The starting design was an antibody Fv directed at ribosome-recycling factor from Finegoldia magna. All structures and changes in binding described here were computed, and none was measured in the laboratory.

Target: MSKQILKDMETKADKTLHALKEELKTVRAGRANPSILDNIMVEYYGTSTPLKQVATISAPEARLLTIQPWDKSIMKEIEKQIQASNLGITPSNDGTIIRLPFPQLTEDRRKELTKVVKEYGEKSKVTIRSIRRDFVDDAKKMEKNAEISEDELHVLLDDIQSLTDKLTKEIDNIVTDKETELMEI

Starting design: VH: EVQLVQSGPEVKKPGASIKVSCRASGYTFTNDRITWVRQAPGQGLEWMGWINPNNGITNSAQKFQGRVTMTTDTSTSTAYMEVRSLRSDDTAVYYCARTSLADLGDYGMQYWGQGTLVTVSS VL: DIVMTQSPLSLPVTLGQPASISCRSSRGLLFFFGFDSLNWFQQRPGQSPRRLIHNALFRDSGVPDRFSGSGSRTDFTLKISRVEAEDVGVYYCMQNREPPFTFGQGTKVEIK

Folding the sequences together gives this model.
Amino acid sequence: MSKQILKDMETKADKTLHALKEELKTVRAGRANPSILDNIMVEYYGTSTPLKQVATISAPEARLLTIQPWDKSIMKEIEKQIQASNLGITPSNDGTIIRLPFPQLTEDRRKELTKVVKEYGEKSKVTIRSIRRDFVDDAKKMEKNAEISEDELHVLLDDIQSLTDKLTKEIDNIVTDKETELMEI
Amino acid sequence: EVQLVQSGPEVKKPGASIKVSCRASGYTFTNDRITWVRQAPGQGLEWMGWINPNNGITNSAQKFQGRVTMTTDTSTSTAYMEVRSLRSDDTAVYYCARTSLADLGDYGMQYWGQGTLVTVSS
Amino acid sequence: DIVMTQSPLSLPVTLGQPASISCRSSRGLLFFFGFDSLNWFQQRPGQSPRRLIHNALFRDSGVPDRFSGSGSRTDFTLKISRVEAEDVGVYYCMQNREPPFTFGQGTKVEIK
Repeated sequence: MSKQILKDMETKADKTLHALKEELKTVRAGRANPSILDNIMVEYYGTSTPLKQVATISAPEARLLTIQPWDKSIMKEIEKQIQASNLGITPSNDGTIIRLPFPQLTEDRRKELTKVVKEYGEKSKVTIRSIRRDFVDDAKKMEKNAEISEDELHVLLDDIQSLTDKLTKEIDNIVTDKETELMEI
Repeated sequence: EVQLVQSGPEVKKPGASIKVSCRASGYTFTNDRITWVRQAPGQGLEWMGWINPNNGITNSAQKFQGRVTMTTDTSTSTAYMEVRSLRSDDTAVYYCARTSLADLGDYGMQYWGQGTLVTVSS
Repeated sequence: DIVMTQSPLSLPVTLGQPASISCRSSRGLLFFFGFDSLNWFQQRPGQSPRRLIHNALFRDSGVPDRFSGSGSRTDFTLKISRVEAEDVGVYYCMQNREPPFTFGQGTKVEIK
């Protein structure tokens, strides 16, 4: 009974921790990622076509994307659409491959990324506190309904708080590890 | 330090055209886009498009394609926006703004011109 | 096109009290390096717009610290911790995630 409440709480909290880790994957220290080009459309034989359907997009280096069109006739169209996009990166074209160099992040921008990471952590903690509140309420309802004793309620409330503290510390560790990764360069 | 100074207010008849100028200073003109935004009297802001002075590439909202031409003169650090076939609902304040390309993750419009009132009336 | 929806559209406030403006986008605004491409502008009567907040969270230089931005993805908030008389005007959110860049409808802030 009371062990099931703690297991249910852990299950919901694990989803929150997983979501935090997934969000933190989107925070990058200027690394090139082919997915940034997912919304680029090019004119191919009169049809607006996703770039990824007519070219190979690679990230051979941390701050470089390369675009190798399957049909070289669209090289200029690809350059045009990249320059018309909100990327702000000037492509270079050697006749075979289009290169997108990413500039190095400034220290100020790196500091701004650590603020984003901290914000994600705080949002996750708010979610954990909301989960704790729900399970505290459930435990109190069980005691009111005589499903558990007053003594059993006090133990359960202590266990819920202890789990909350552990999860909050785990969030802090996840955030600190990401901040360290961003600052190591 | 960064300044965008626009041409003065104008009154036009329906069917005419208007060319609004935006002279930039305090930065390297070819490094950043010039964005055009308009605001009808008592209404909100409406993005029209941008031009990159370095290569002449533009992006404009669908409703303005075919009627709006954006150009630059890099020798004078001046951007121009022309609206043809003016209608009464083109009455607005037209703003230019600098959109930085050098500050990754921040392509917003930090610096704005003073605005140019264009009145279209018969 | 990404639709930006502000609420409230009219916000009467008392001097010295907090104010809060909400902005919701029809799609997630996460973009380059993990920044949300969301901006807040203030337009005082008779003036050009002035940017207050960029990338959802960051005050521009020279903006008083009573202004703060929060939120992520599709839900964003501009807060004024203590409203001053000079804060009268219309506030706009704008996405710059992808062209066409789009504004919210505006929130008119007035002293009551």

Residues are numbered sequentially along each chain, with H: marking the heavy chain, L: the light chain and no prefix the target. In the starting model, CDR-H2 lay against the helical residues Gln83 and Ala84, while CDR-H3 reached Leu87, Pro103 and Arg109. CDR-L1 spread a leucine and four phenylalanines across the target's loops and the helix bearing Arg109 to Val116, which CDR-L2 also met. Each mutant was compared with the template, the best design up to that point.

## Mutant 1

L:Phe33→Tyr altered a CDR-L1 ring that rested on Gly30 and Leu105. For this mutant, the predicted affinity improved, and it became the template. Tyrosine kept both contacts and added Ala29, while L:His54 gained a hydrogen bond to Glu112. A ring with a polar tip probably suited this mix of exposed backbone and hydrophobic side chain.

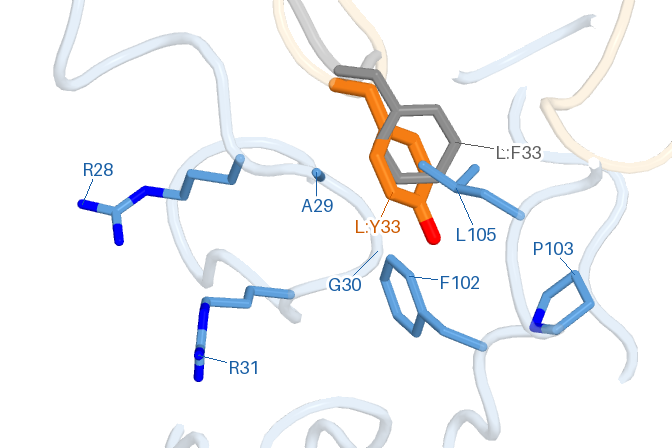
L:Phe33→Tyr near Ala29, Gly30 and Leu105, with the old side chain gray, the new one orange and target residues blue. Dashes in these pictures mark polar contacts in a single prediction; the discussion ignores those that don't recur across predictions.

## Mutant 2

H:Gly105→Trp replaced a CDR-H3 glycine that only grazed Asn86 and Leu87. With this mutation, the binder was expected to bind about as tightly, and the template was kept. The indole lay against Leu105 and Arg109, and backbone-mediated hydrogen bonds appeared elsewhere, but the L:His54 bond to Glu112 was lost. Gains and losses may have cancelled.

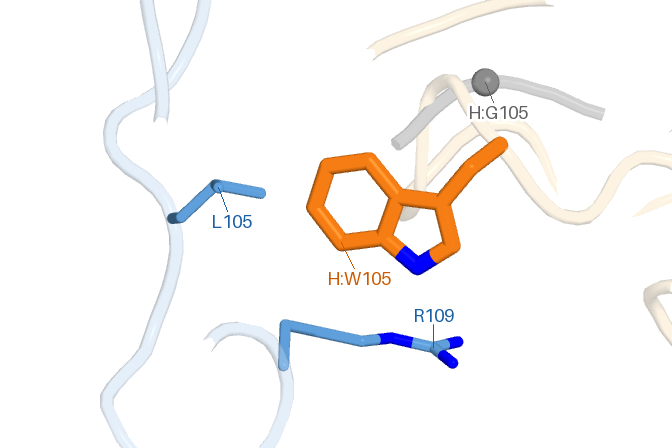
H:Gly105→Trp near Leu105 and Arg109, with the old binder laid onto the new pose.

## Mutant 3

H:Ile57→Ala shortened a CDR-H2 side chain that covered Gln83 and Ala84. Following this mutation, the binder was predicted to bind about as tightly as the template, which was retained. Alanine still reached Gln83, although H:Arg33 lost its hydrogen bond to that residue's backbone. The isoleucine's extra bulk apparently contributed little.

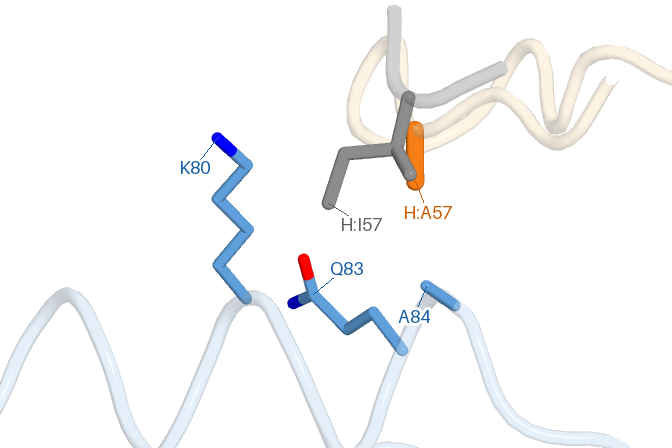
H:Ile57→Ala beside Lys80, Gln83 and Ala84.

## Mutant 4

L:Tyr33→Asp exchanged the ring lying on Ala29, Gly30 and Leu105 for a short acid. The modelled hold on the target was far looser, and the mutation was dropped. No reliable pose emerged. Aspartate probably could not cover this uncharged patch and would be costly to shield from water.

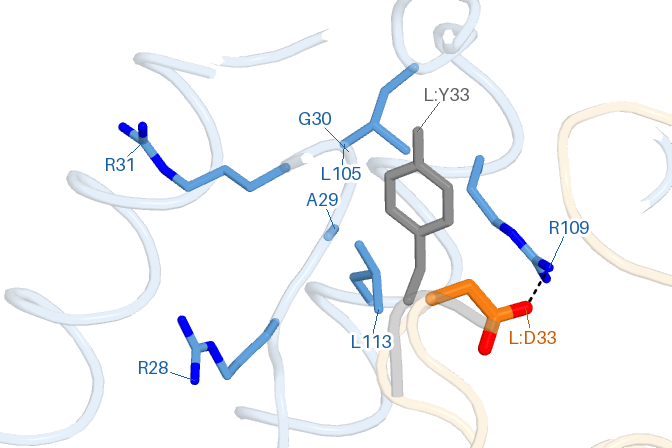
L:Tyr33→Asp near the Arg28 to Arg31 loop, Leu105 and Arg109.

## Mutant 5

L:Tyr33→Lys put a long, basic side chain in place of the same ring. For this mutant, the predicted affinity declined sharply, leaving the template unchanged. Again, the complex could not be modelled with confidence. That both charges fared badly suggested a need for a flat, neutral side chain.

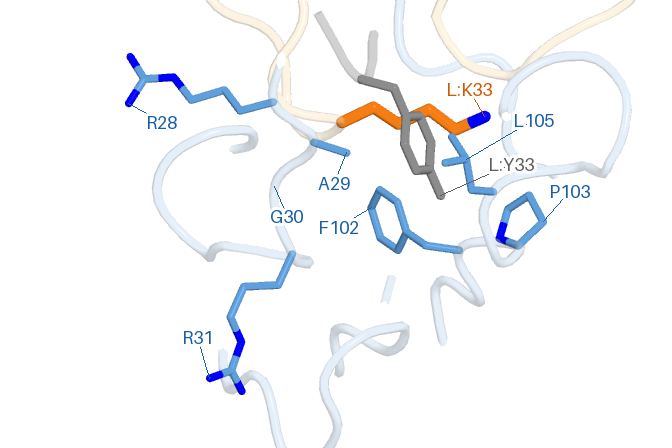
L:Tyr33→Lys near the Arg28 to Arg31 loop, Phe102 and Leu105.

## Mutant 6

H:Asp106→Tyr changed a CDR-H3 residue in marginal contact with Asn86. With this mutation, the binder was expected to bind less tightly, and it was set aside. Its pose was uncertain, so contacts offered no explanation. Losing a negative charge near Arg109, or crowding the loop, may have been responsible.

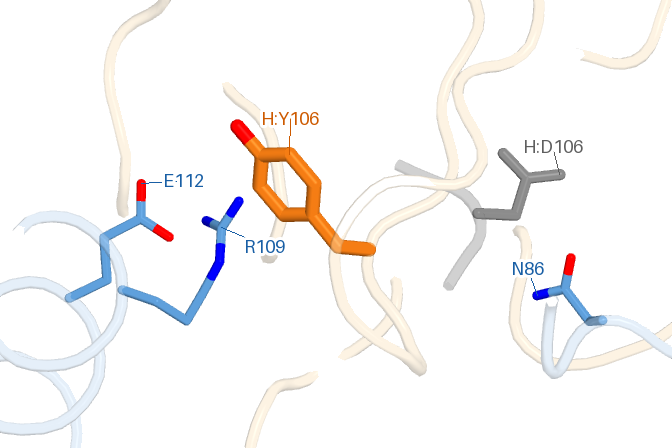
H:Asp106→Tyr near Asn86, Arg109 and Glu112, with the mutant laid onto the earlier design's pose.

## Mutant 7

L:Arg97→Thr replaced a CDR-L3 arginine that brushed Asn39 and Asn86. Following this mutation, the binder was predicted to bind less tightly, and the template stood. Threonine only skimmed Asn86, and the pose shifted: H:Tyr107 moved from Arg109 to Leu87, and H:Asp103 lost its salt bridge to Arg109. This rearrangement probably mattered more than the arginine's own slight contacts.

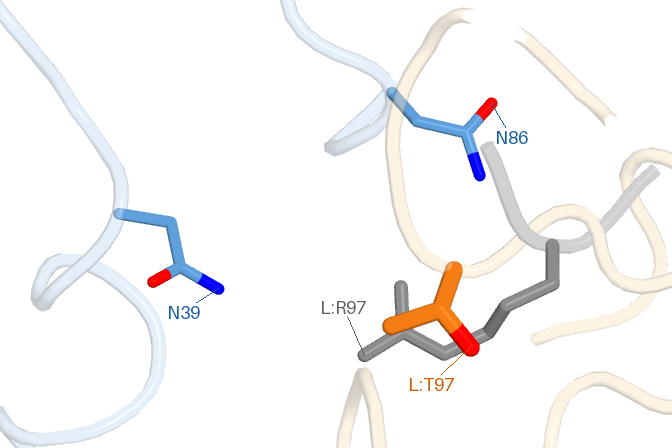
L:Arg97→Thr beside Asn39 and Asn86.

## Mutant 8

L:Leu57→Tyr enlarged a CDR-L2 residue that lightly touched Val116 and Glu119. The computed hold on the target was looser, and the mutation was not kept. Tyrosine settled on Val116, but the L:His54 bond to Glu112 disappeared. A rigid ring may have fitted poorly against this largely charged helix face.

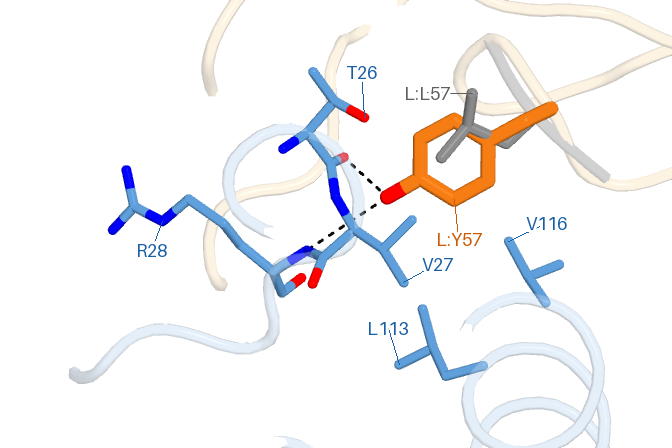
L:Leu57→Tyr near Val27, Leu113 and Val116, with the old binder laid onto the new pose.

## Mutant 9

L:Phe32→Tyr added a hydroxyl to the CDR-L1 ring seated on Ile36 and Phe102. For this mutant, the predicted affinity improved, and it became the template. Tyrosine preserved that packing and hydrogen-bonded to the backbone of Arg31, Ala32 and Asn33. Elsewhere, L:Tyr33 bonded to Arg28 through the backbone, and L:Asn55 to Arg109. The hydroxyl likely satisfied backbone groups that phenylalanine could not.

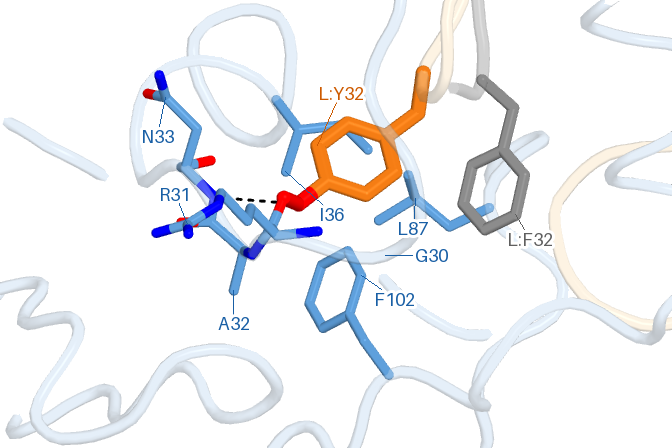
L:Phe32→Tyr among Arg31, Ala32, Asn33, Ile36 and Phe102.

## Mutant 10

H:Leu104→Pro replaced a CDR-H3 leucine that, in the template, nestled against Leu87, Ile89 and Phe102. With this mutation, the binder was expected to bind more tightly, and it was carried forward. Proline lay instead on Pro103 and Leu105. H:Asp106 gained a salt bridge to Arg109 and H:Arg33 a hydrogen bond to Asn86, although L:Asn55 released Arg109. Proline may have stiffened the loop in a shape that presented its aspartate well.

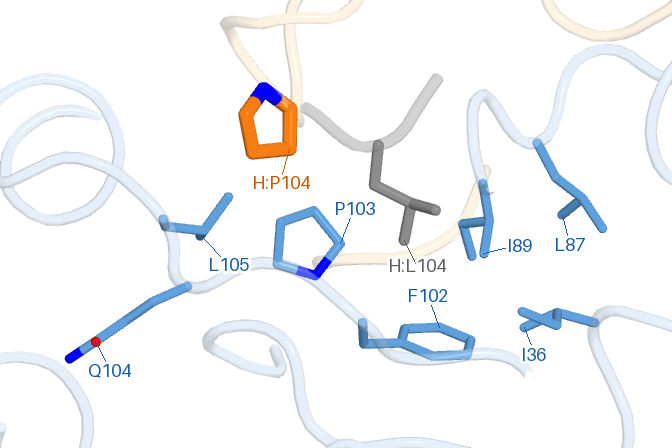
H:Leu104→Pro near Leu87, Ile89, Phe102, Pro103 and Leu105.

## Mutant 11

L:Glu98→Tyr altered a CDR-L3 acid that scarcely reached Asn39. Following this mutation, the binder was predicted to bind less tightly, and the template was retained. The ring leaned on Asn39, but H:Arg33 and L:Pro99 lost their contacts with Asn86, and H:Pro104 left Leu105. A peripheral contact seemed to come at the expense of more central ones.

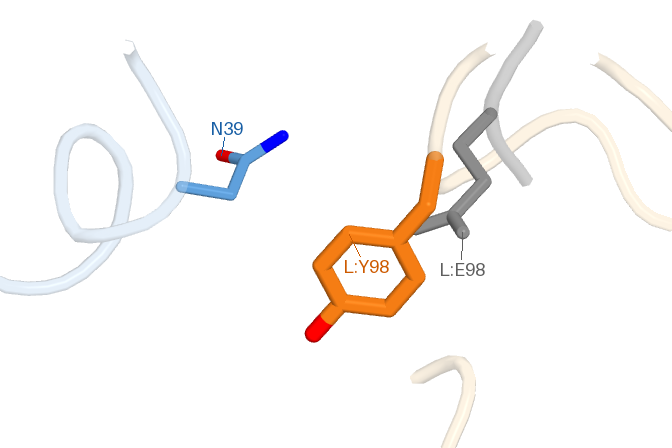
L:Glu98→Tyr beside Asn39.

## Mutant 12

H:Pro104→Ala removed the ring that sat on Pro103 and Leu105. The modelled hold on the target was far looser, so proline stayed. Alanine merely grazed Arg109, and both the H:Asp106 salt bridge and the H:Arg33 bond to Asn86 vanished. Alanine offered neither proline's rigidity nor leucine's hydrophobic surface, which may explain the size of the loss.

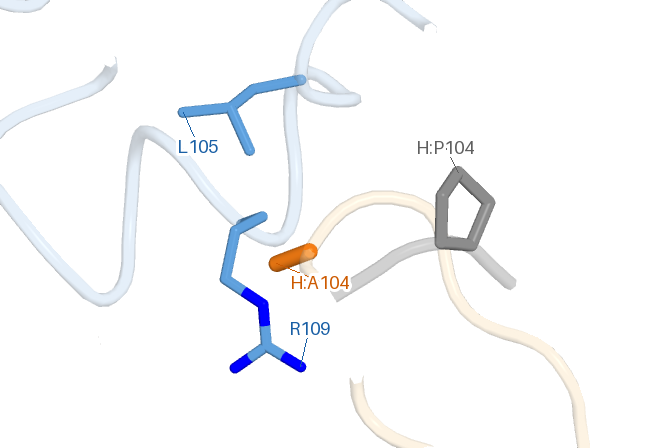
H:Pro104→Ala near Leu105 and Arg109, with the old binder laid onto the new pose.

## Mutant 13

L:Leu57→Gln placed an amide where leucine now packed against Val116 and Glu119. For this mutant, the predicted affinity improved, and it became the template. Glutamine hydrogen-bonded to Glu119, and H:Asp103 to Thr106, while L:Tyr32 traded Leu87 for contacts with Arg28 and Arg31. The H:Arg33 bond to Asn86 was lost. A flexible hydrogen-bond donor probably matched the glutamate better than leucine or the bulkier tyrosine.

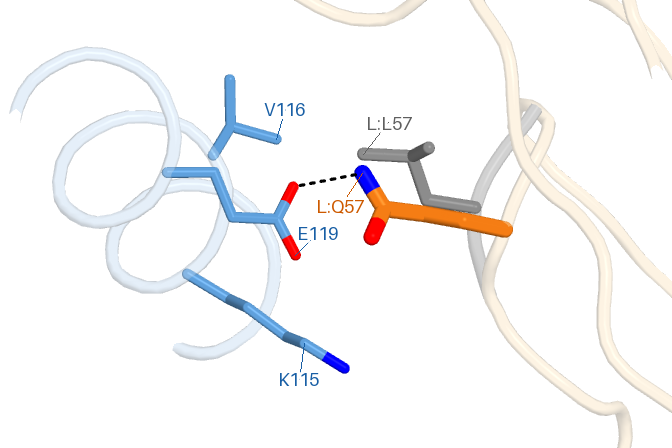
L:Leu57→Gln beside Lys115, Val116 and Glu119.

## Mutant 14

L:Gly34→Ala added a methyl group to a CDR-L1 glycine in faint contact with Thr26, Val27, Leu113 and Val116. With this mutation, the binder was expected to bind far less tightly, and it was discarded. Alanine pressed on Val27. Despite some new contacts elsewhere, H:Asp103 lost its bonds to Thr106 and Arg109, and H:Asp106 no longer packed against Arg109. The site may have lacked room, or the loop may have needed a conformation favored by glycine.

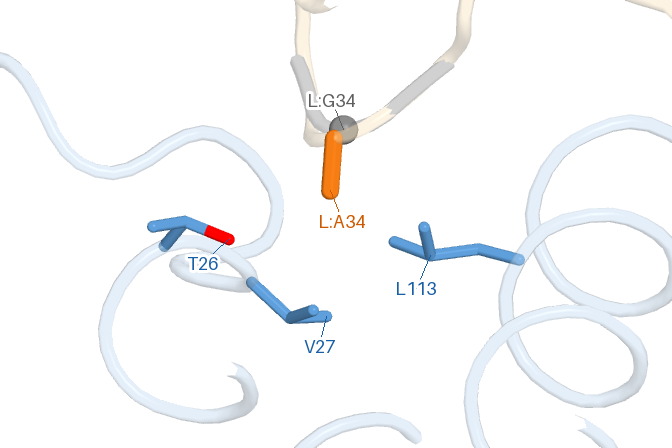
L:Gly34→Ala near Thr26, Val27 and Leu113.

## Mutant 15

L:Arg97→Val replaced the arginine whose backbone now hydrogen-bonded to Asn86. Following this mutation, the binder was predicted to bind about as tightly as the template, which stayed in place. Valine kept the bond, suggesting that the main chain mattered most here. The contacts did not explain why the similarly sized threonine had fared worse, though it was tested on an earlier template.

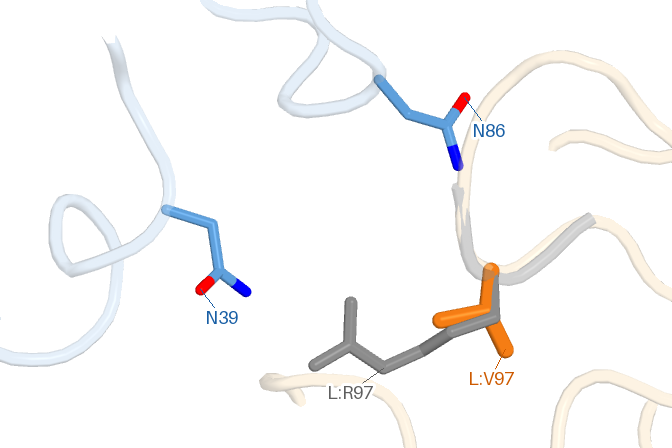
L:Arg97→Val beside Asn39 and Asn86.

## Mutant 16

H:Ala102→Gln lengthened a CDR-H3 residue at the fringe of Thr106. The computed hold on the target was neither tighter nor looser, and the template was kept. Glutamine found no lasting partner, and L:Tyr32 lost its packing on Arg31. The new side chain probably faced solvent.

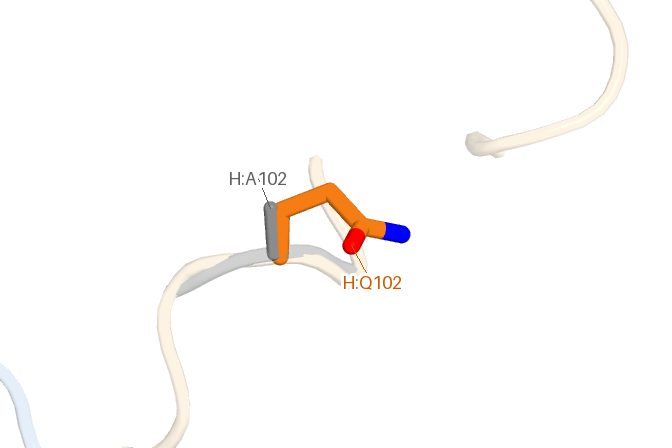
H:Ala102→Gln, with no target residue close enough to be drawn.

## Mutant 17

L:Phe35→Asn swapped the CDR-L1 ring lying across Arg109, Glu112 and Leu113 for a small amide. For this mutant, the predicted affinity declined steeply, and the mutation was rejected. Asparagine made no persistent contact, H:Asp106 lost its salt bridge to Arg109, and L:Tyr32 lost its bond to the Asn33 backbone. The ring likely both covered the helix and held Arg109 in position for CDR-H3.

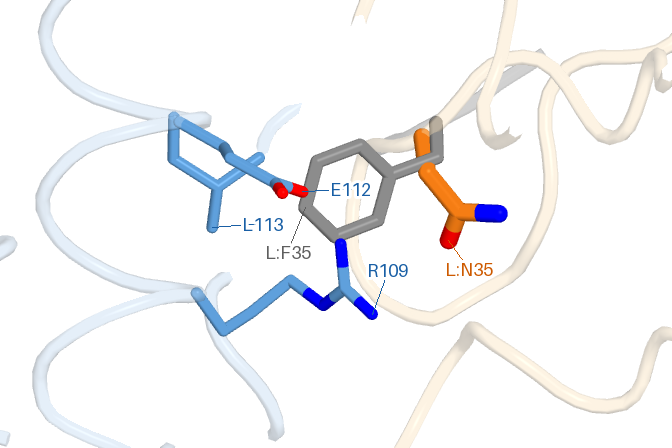
L:Phe35→Asn near Arg109, Glu112 and Leu113.

## Final design and target preferences

The best design was mutant 13, which combined L:Phe33→Tyr, L:Phe32→Tyr, H:Leu104→Pro and L:Leu57→Gln. It was predicted to bind far better than the starting design, with a confidently modelled interface.

Final design: VH: EVQLVQSGPEVKKPGASIKVSCRASGYTFTNDRITWVRQAPGQGLEWMGWINPNNGITNSAQKFQGRVTMTTDTSTSTAYMEVRSLRSDDTAVYYCARTSLADPGDYGMQYWGQGTLVTVSS VL: DIVMTQSPLSLPVTLGQPASISCRSSRGLLFYYGFDSLNWFQQRPGQSPRRLIHNAQFRDSGVPDRFSGSGSRTDFTLKISRVEAEDVGVYYCMQNREPPFTFGQGTKVEIK

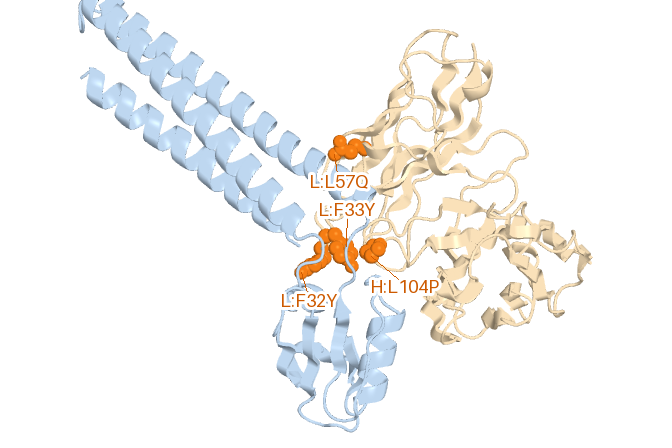
The whole final complex, with the target pale blue, the binder pale orange and side chains that differ from the start shown as orange spheres.

The predictions favored an interface built on the aromatic residues of CDR-L1. Tyrosines suited L:32 and L:33, where rings covered Ile36, Phe102 and Leu105 while the pair hydrogen-bonded to the backbone from Arg28 to Asn33. Glycine was preferred at L:34, and phenylalanine at L:35 against the helix at Arg109 to Leu113. In CDR-H3, the models favored proline at H:104 over Pro103 and Leu105, with aspartates at H:103 and H:106 pairing with Arg109. Glu119 was best met by a flexible hydrogen-bond donor, glutamine, at L:57.

The substitutions tried at H:57, H:102 and H:105 made little predicted difference, and L:97 accepted valine though not, earlier, threonine. The predictions argued most strongly against charge at L:33, a small polar residue at L:35 and alanine at L:34 or H:104. They also disfavored tyrosine at L:57, L:98 and H:106: rings served this target where they covered hydrophobic surface and backbone, but adding them at lightly touching positions brought no predicted gain.